# Reshaping a minibinder against a SnoaL-like protein

The target, a SnoaL-like domain-containing protein from Actinomycetes: MTAEPASLAAREAVRDTLAAYTHAGDRYRLDDLAALFTEDGVLEIRGREPARGRAAIVAALTAPGGESRTTRFFVRHFVTNVWFEELTVDVARVASYFAVLTPSGLDHWGRYRDELVPVGDRWLFRHRRVTVDAAAPDSSVPAELLR

The starting binder, 94 residues long: KRKFDDDEDDLNVEDEGYTQEELFERLERIERKAERLVKRGMTEEEYLKIVRQMHRLGYLFSENIDDPEILEKAERRIERFLKNFERDYERQQQ

Here is the predicted structure of the unmutated complex.
């Protein structure tokens, strides 16, 4: 393949990875979530130090200091508006929105900026940047994450 | 994935197929493991693992138990545990 956009199969594999992250996170399968990153992958949550490597990624996502949604046992992340800003044989750069619902309703929302690379039959995150743009007044999202 | 055992793989267990009794037994086991860690001192990794296990268990309750009264009871117990455990860990750090 050349520098042209990659095939539909690559787009579908990338979308599957984005979805798998959300399902793993909402189910607290954090080892499965971290496995969606390359071994040296980076999870960057605006307002905190980047988490480099799978162990650090798990630690960054573990409550209480993470995206806490403790009004109920669980939350649901909805990812929308997946936009491939770049797709080659070697890299995907993807922008998307997310919204987090709890049993109390819409809790907070923001953006993902992702870089993925092909690894075997999958595309894995080399870097994910999470930006929380806003939160409901009763949200427990830490103020430091709001920009 | 497999059902519960005593190893670190609780985080990778199946989502379905648990009774109320099994879930509360696991909750008590995690609470006792946390008690031992508090007494002897724990690493940040050990602290975070208990926290992950408890959140994972909360999800498992919601997936396997239909009775809202039981779910609310489990939720309150887990929330209280997490608050107390965090406080105990922070005291250790001082």
């Amino acid at each position: 393949m050349t520098a042209e956009p990659a095939s539909l199969a690559a787009r579908e594999a990338v979308r599957d990875t984005l979805a798998a992250y959300t399902h793993a996170g909402d189910r607290y399968r954090l080892d499965d979530l971290a496995a969606l990153f390359t071994e040296d992958g980076v999870l960057e949550i605006r307002g905190r130090e980047p988490a480099r490597g799978r162990a650090a990624i798990v630690a960054a996502l573990t409550a209480p200091g993470g995206e806490s949604r403790t009004t109920r046992f669980f939350v649901r992340h909805f990812v929308t508006n997946v936009w491939f800003e770049e797709l080659t044989v070697d890299v995907a750069r993807v922008a998307s929105y997310f919204a987090v619902l709890t049993p109390s309703g819409l809790d907070h929302w923001g953006r993902y900026r992702d870089e993925l690379v092909p690894v075997g039959d999958r595309w894995l995150f080399r870097h994910r940047r999470v930006t929380v743009d806003a939160a409901a007044p009763d949200s427990s999202v830490p103020a430091e994450l709001l920009r | 994935k497999r059902k519960f055992d005593d190893d670190e793989d609780d985080l990778n267990v199946e989502d379905e197929g648990y009774t109320q009794e099994e879930l509360f037994e696991r909750l008590e086991r995690i609470e006792r493991k946390a008690e031992r860690l508090v007494k002897r001192g724990m690493t940040e990794e050990e602290y975070l693992k208990i926290v992950r296990q408890m959140h994972r268990l909360g999800y498992l309750f919601s997936e396997n138990i239909d009775d809202p009264e039981i779910l609310e009871k489990a939720e309150r117990r887990i929330e209280r545990f997490l608050k107390n455990f965090e406080r105990d860990y922070e005291r250790q750090q001082q």

The site combined charged and nonpolar surfaces. In the starting model, a binder loop and the second helix met the target's Arg27, Tyr28, Arg29 and Asp31. The same helix lay against a target helix bearing Val58, Ala59 and Thr62, while the binder's third helix reached a target loop containing Arg72 and Phe73.

All structures and effects described here were computed rather than measured. Each design was made from the best one so far, the incumbent, and compared with it. Swapped residues always belong to the binder.

## 1. Position 71

With phenylalanine in place of Leu71, the predicted interaction was undisturbed. The leucine, in the third helix, had made no steady contact, whereas the ring rested against the target's Phe73 and Phe74. Salt bridges from binder Arg52 to target Asp31 and from binder Glu75 to target Arg72 disappeared, perhaps offsetting the gain. The incumbent stayed.

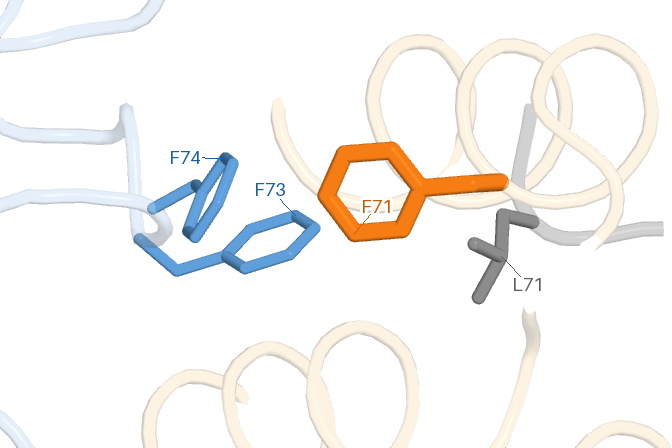
Phenylalanine in place of Leu71 beside target Phe73 and Phe74, with the old side chain gray, the new one orange and target residues blue. Each close-up shows one of several predicted models, with close polar atoms joined by dashes; some don't hold up in repeat predictions, and the text doesn't count them.

## 2. Positions 58 and 78

Lysine in place of Gly58, together with methionine in place of Ile78, appeared inconsequential for predicted binding. The lysine leaned on the target's Phe73, which glycine had only grazed, but the methionine lost isoleucine's contact with that ring. One contact may simply have replaced another. Neither swap was kept.

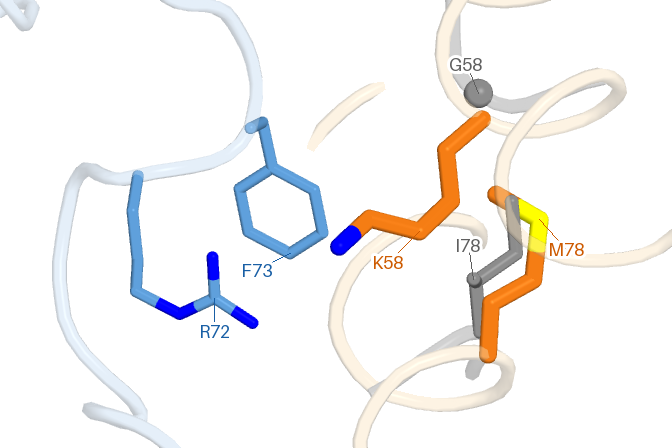
Lysine at 58 and methionine at 78, with target Arg72 and Phe73.

## 3. Positions 15 and 51

The binder with glutamine in place of Asp15 and asparagine in place of Val51 was a far weaker predicted hit than the incumbent, and was dropped. It could not be placed reliably on the target. Asp15, in the loop, had formed salt bridges with the target's Arg27 and Arg29, which neutral glutamine cannot do. Val51 had offered a nonpolar surface to the target's Thr62. Either loss could have been responsible.

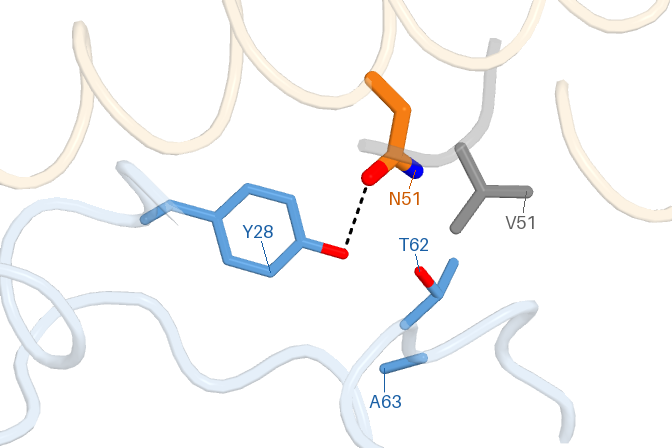
Asparagine in place of Val51, with target Tyr28, Thr62 and Ala63.

## 4. Positions 56 and 59

Relative to the incumbent, lysine in place of Arg56 and tryptophan in place of Tyr59 greatly weakened the predicted association, leaving no trustworthy binding arrangement. Arg56, in the second helix, had hydrogen-bonded to the backbone of the target's Arg27 and lain against its Tyr28 and Arg29. Tyr59 had also touched that Arg27. Lysine keeps the charge but lacks arginine's flat, hydrogen-bonding tip, and tryptophan adds bulk. Both were rejected, with their effects unseparated.

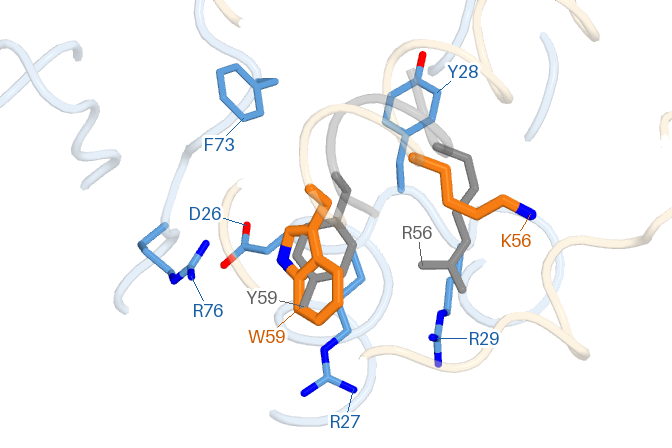
Lysine at 56 and tryptophan at 59, with target residues including Arg27, Tyr28 and Arg29.

## 5. Positions 52 and 62

Due to alanine in place of Arg52 and valine in place of Ser62, the predicted interaction was undermined, and the binder's placement became uncertain. Arg52 had paired with the target's Asp31 and lain along its Val58 and Thr62, all probably beyond alanine's reach. Ser62 had touched the target's Phe74, where branched valine might have fitted poorly. The pair was discarded.

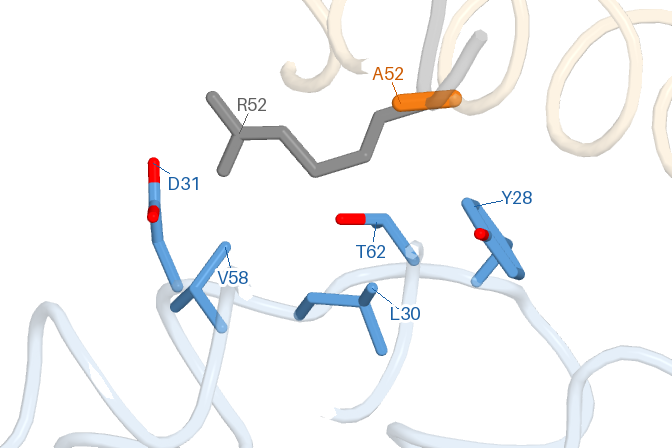
Alanine in place of Arg52, with target Tyr28, Leu30, Asp31, Val58 and Thr62.

## 6. Positions 15 and 74

Tyrosine in place of Asp15, with leucine in place of Ala74, appeared detrimental to predicted binding, and neither was retained. No dependable complex emerged. Ala74 had lacked steady target contact, while Asp15 had engaged two target arginines. As in design 3, losing that negative charge was a plausible cause, though a second swap again clouded the reading.

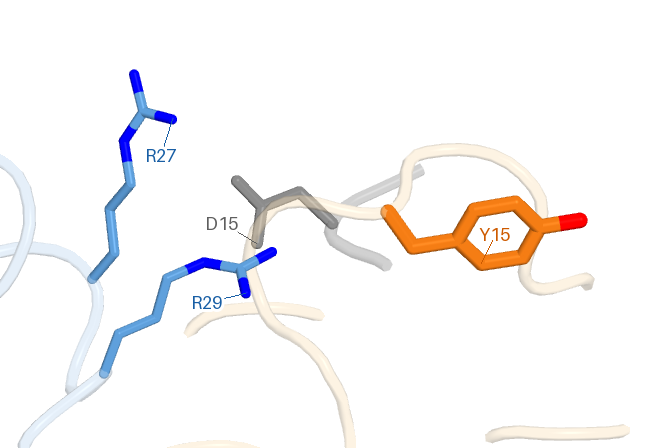
Tyrosine in place of Asp15, laid onto the earlier design's pose, with target Arg27 and Arg29.

## 7. Positions 51 and 75

The binder with isoleucine in place of Val51 and aspartate in place of Glu75 was predicted to be a comparable hit to the incumbent, which remained. Isoleucine preserved the contact with the target's Thr62. The shorter aspartate still touched the target's Phe73 but lost the salt bridge to its Arg72. Binder Arg52 also released target Asp31, so neither bridge seemed essential.

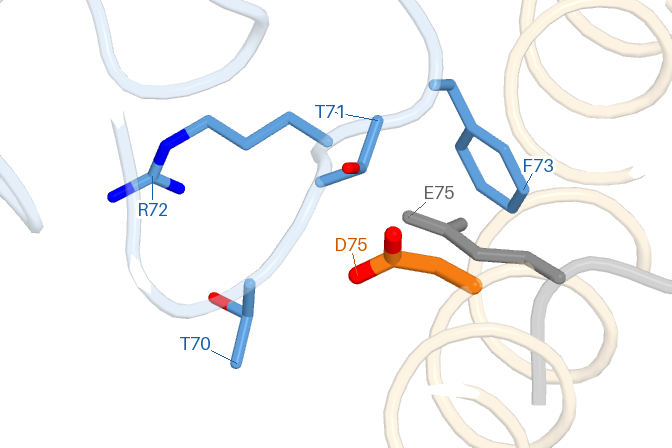
Aspartate in place of Glu75, with target Thr70, Thr71, Arg72 and Phe73.

## 8. Position 56

Relative to the incumbent, alanine in place of Arg56 sharply weakened the predicted association and was rejected. The model no longer placed the binder with confidence. Alanine removed the like-charge pairing with the target's Arg29, but also the side chain that had reached the target's Arg27 backbone and Tyr28. Those contacts apparently outweighed any repulsion.

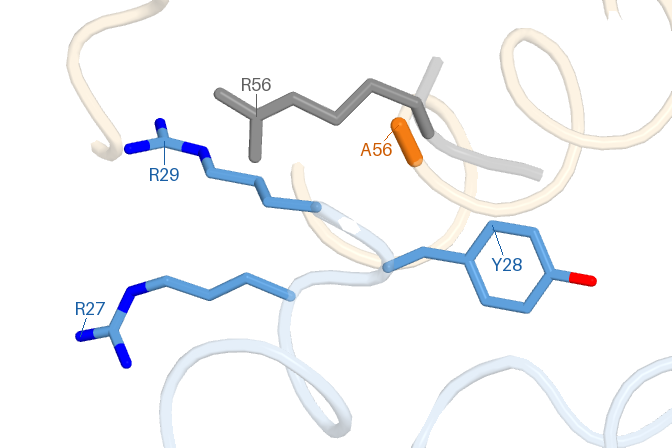
Alanine in place of Arg56, with target Arg27, Tyr28 and Arg29.

## 9. Position 11

With valine in place of Leu11, the modelled interaction was essentially unchanged. This loop leucine had only brushed the target's Tyr28, Arg29 and Asp31, and valine settled against Asp31. A nonpolar group offers an acid little, which may explain the indifference. The swap was not kept.

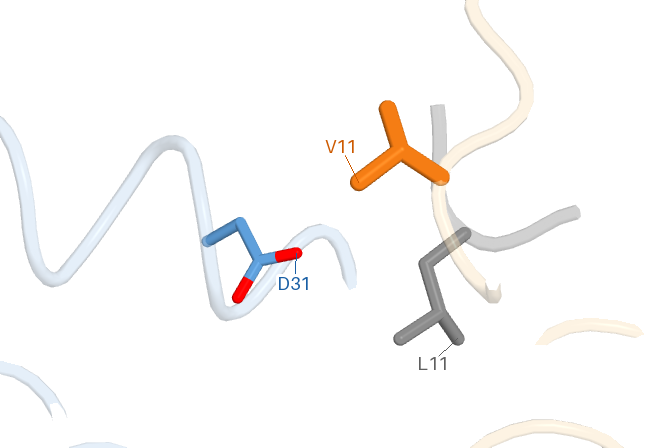
Valine in place of Leu11, beside target Asp31.

## 10. Positions 56 and 62

Tyrosine in place of Arg56, alongside proline in place of Ser62, appeared harmful to predicted binding. The binding arrangement was unreliable, and the incumbent stayed. A rigid ring probably could not reproduce arginine's hydrogen bond to the target's Arg27 backbone. Proline might also have distorted the second helix where serine had met the target's Phe74.

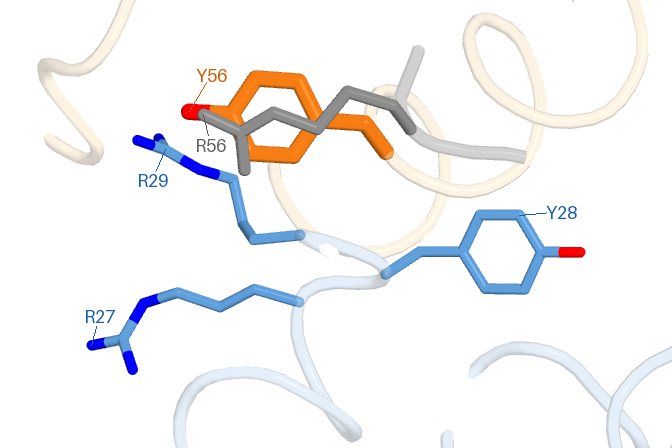
Tyrosine in place of Arg56, with target Arg27, Tyr28 and Arg29.

## 11. Position 56

The binder with tryptophan in place of Arg56 was a much weaker predicted hit, had no credible placement and was set aside. Bulk alone did not substitute for arginine. With lysine, alanine and tyrosine also appearing in poorer designs, the position seemed to need arginine's particular reach and hydrogen-bonding geometry.

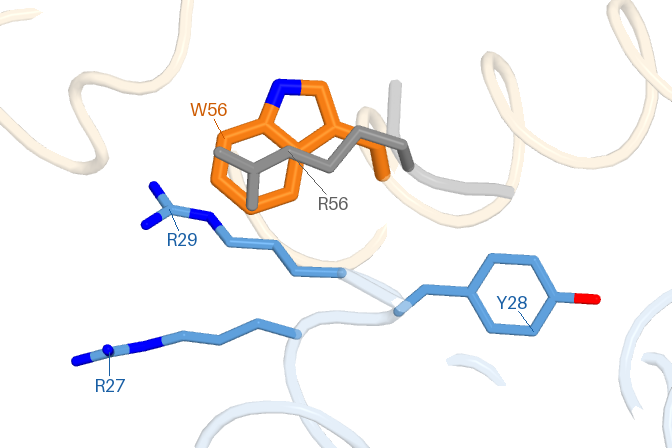
Tryptophan in place of Arg56, with target Arg27, Tyr28 and Arg29.

## 12. Position 13

Relative to the incumbent, aspartate in place of Val13 strengthened the predicted association, and this design became the new incumbent. Both residues made the same backbone hydrogen bond to the target's Arg29, so the contacts did not explain the gain. Extra negative charge in a loop facing two target arginines may have helped at a distance.

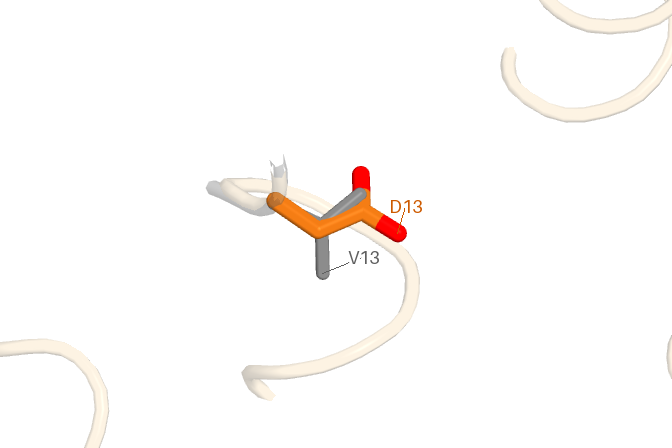
Aspartate in place of Val13, with no target residue close enough to be drawn.

## 13. Position 51

With isoleucine in place of Val51, the predicted interaction was undisturbed. In the new incumbent the valine only skimmed the target's Thr62, and isoleucine's extra carbon did no more. The incumbent kept its valine.

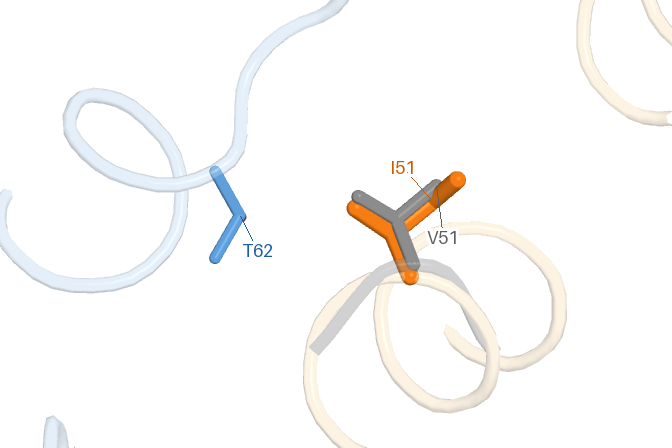
Isoleucine in place of Val51, near target Thr62.

## 14. Position 71

Asparagine in place of Leu71 appeared inconsequential for predicted binding and was not adopted. The leucine by then touched the target's Phe73. Polar asparagine gave up that contact, while binder Ile78 picked one up. Together with design 1, this suggested a tolerant position.

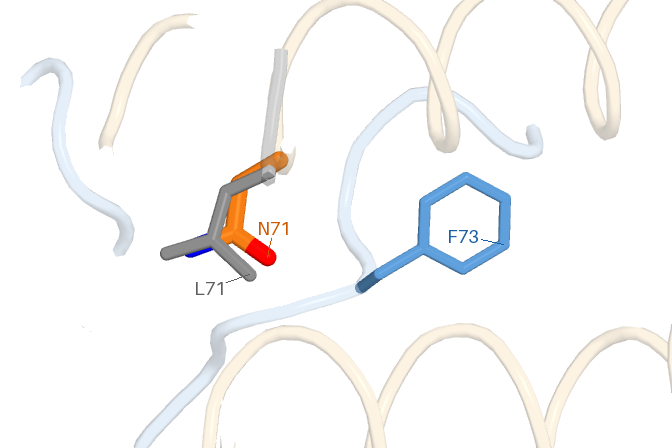
Asparagine in place of Leu71, near target Phe73.

## 15. Position 61

The binder with leucine in place of Phe61 was a comparable hit in the prediction, so the incumbent stood. The smaller side chain, in the second helix, lost the contact with the target's Phe73. Binder Ile78 again met that ring, suggesting that neighbours could cover for one another.

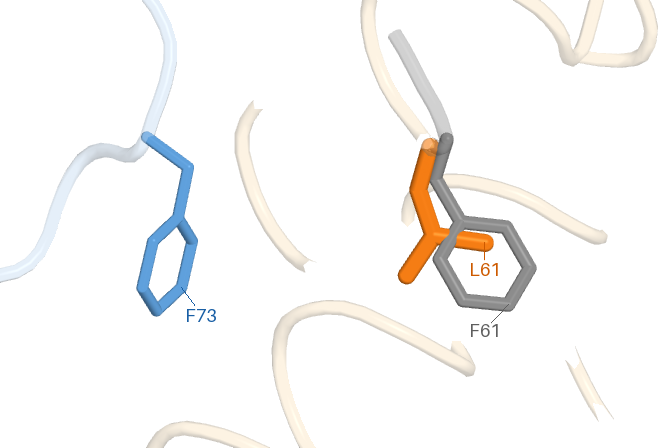
Leucine in place of Phe61, near target Phe73.

## 16. Position 75

Relative to the incumbent, aspartate in place of Glu75 did not alter the predicted association. Glutamate had rested on the target's Phe73. Aspartate instead hydrogen-bonded to the target's Thr71 and Arg72 backbone. New hydrogen bonds can merely replace those made with water, which might explain the even result. Glu75 stayed.

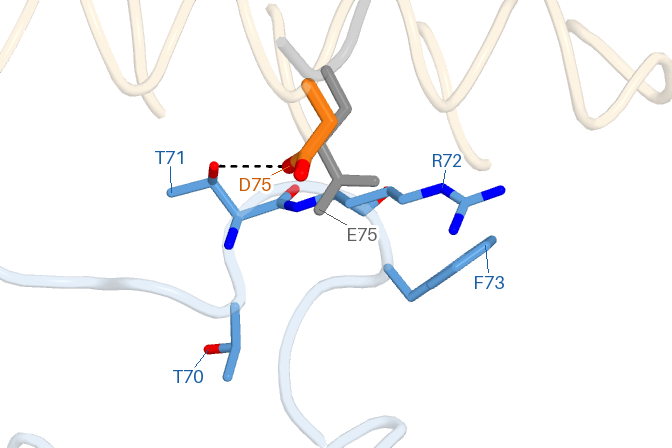
Aspartate in place of Glu75, with target Thr70, Thr71, Arg72 and Phe73.

## 17. Positions 48 and 79

Due to serine in place of Leu48 and asparagine in place of Glu79, the predicted interaction was greatly reinforced, and both were carried forward. In the second helix, leucine had pressed against the target's Ala59 and Thr62, whereas serine hydrogen-bonded to Thr62. In the third, asparagine kept glutamate's contact with the target's Thr71 and added a hydrogen bond to its backbone.

Binder His55 also gained contacts with the target's Ser68 and Thr71, and binder Val51 settled onto its Thr62. Smaller polar side chains may have allowed a closer fit, though neither swap could be credited alone.

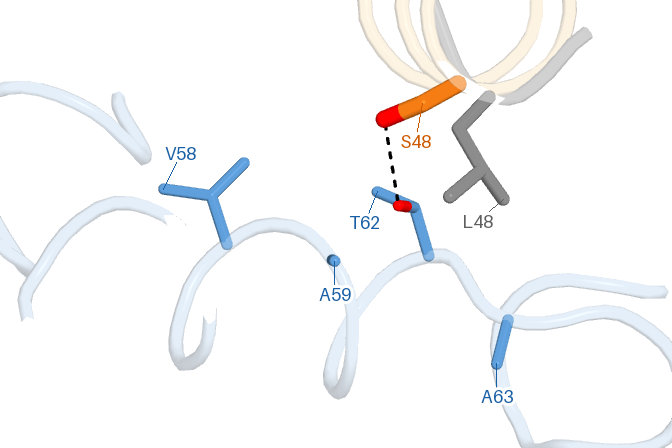
Serine in place of Leu48, with target Val58, Ala59, Thr62 and Ala63.

## 18. Positions 51 and 72

Isoleucine in place of Val51, with aspartate in place of Glu72, appeared beneficial to predicted binding, and both were kept. Isoleucine touched the target's Thr62 as valine had, and neither acid at 72 made steady target contact, so the contacts left the gain unexplained. Isoleucine had been neutral in design 13. The altered surroundings or the aspartate could have made the difference.

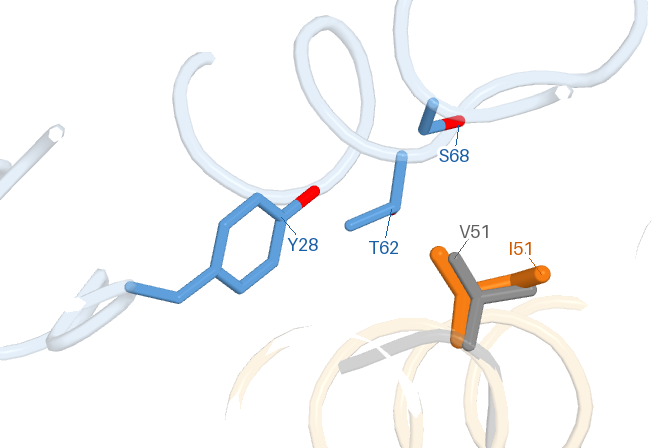
Isoleucine in place of Val51, with target Tyr28, Thr62 and Ser68.

## What the predictions favored

Design 18 was the best overall, with a confidently modelled interface and far better predicted binding than the start. It carried the new residues Asp13, Ser48, Ile51, Asp72 and Asn79.

Its sequence: KRKFDDDEDDLNDEDEGYTQEELFERLERIERKAERLVKRGMTEEEYSKIIRQMHRLGYLFSENIDDPEILDKAERRINRFLKNFERDYERQQQ

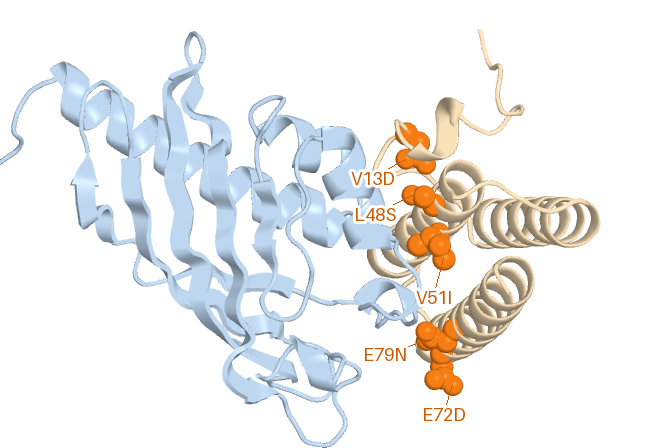
The final complex, with the target pale blue, the binder pale orange and side chains that differ from the start as orange spheres.

Facing the target's Arg27 and Arg29, the predictions favored an acidic binder loop, with Asp13 and the salt-bridging Asp15. The clearest requirement was binder Arg56, hydrogen-bonded to the target's Arg27 backbone despite the positive charge nearby. Binder Arg52, spanning the target's Asp31, Val58 and Thr62, also seemed worth keeping, although it was never swapped alone.

At the target's Thr62, the favored combination was a small hydrogen-bonding residue at binder position 48 and a branched nonpolar one at 51. Along the target's Ser68 to Thr71, it was binder His55 and Asn79, both bonded to backbone. Binder residues 61, 71, 75 and 78 shared the target's Phe73 and tolerated the swaps tried.

The predictions argued most firmly against replacing Arg56. They also disfavored designs that neutralized Asp15, shortened Arg52 or put valine or proline at binder position 62, though each of those swaps came with a companion.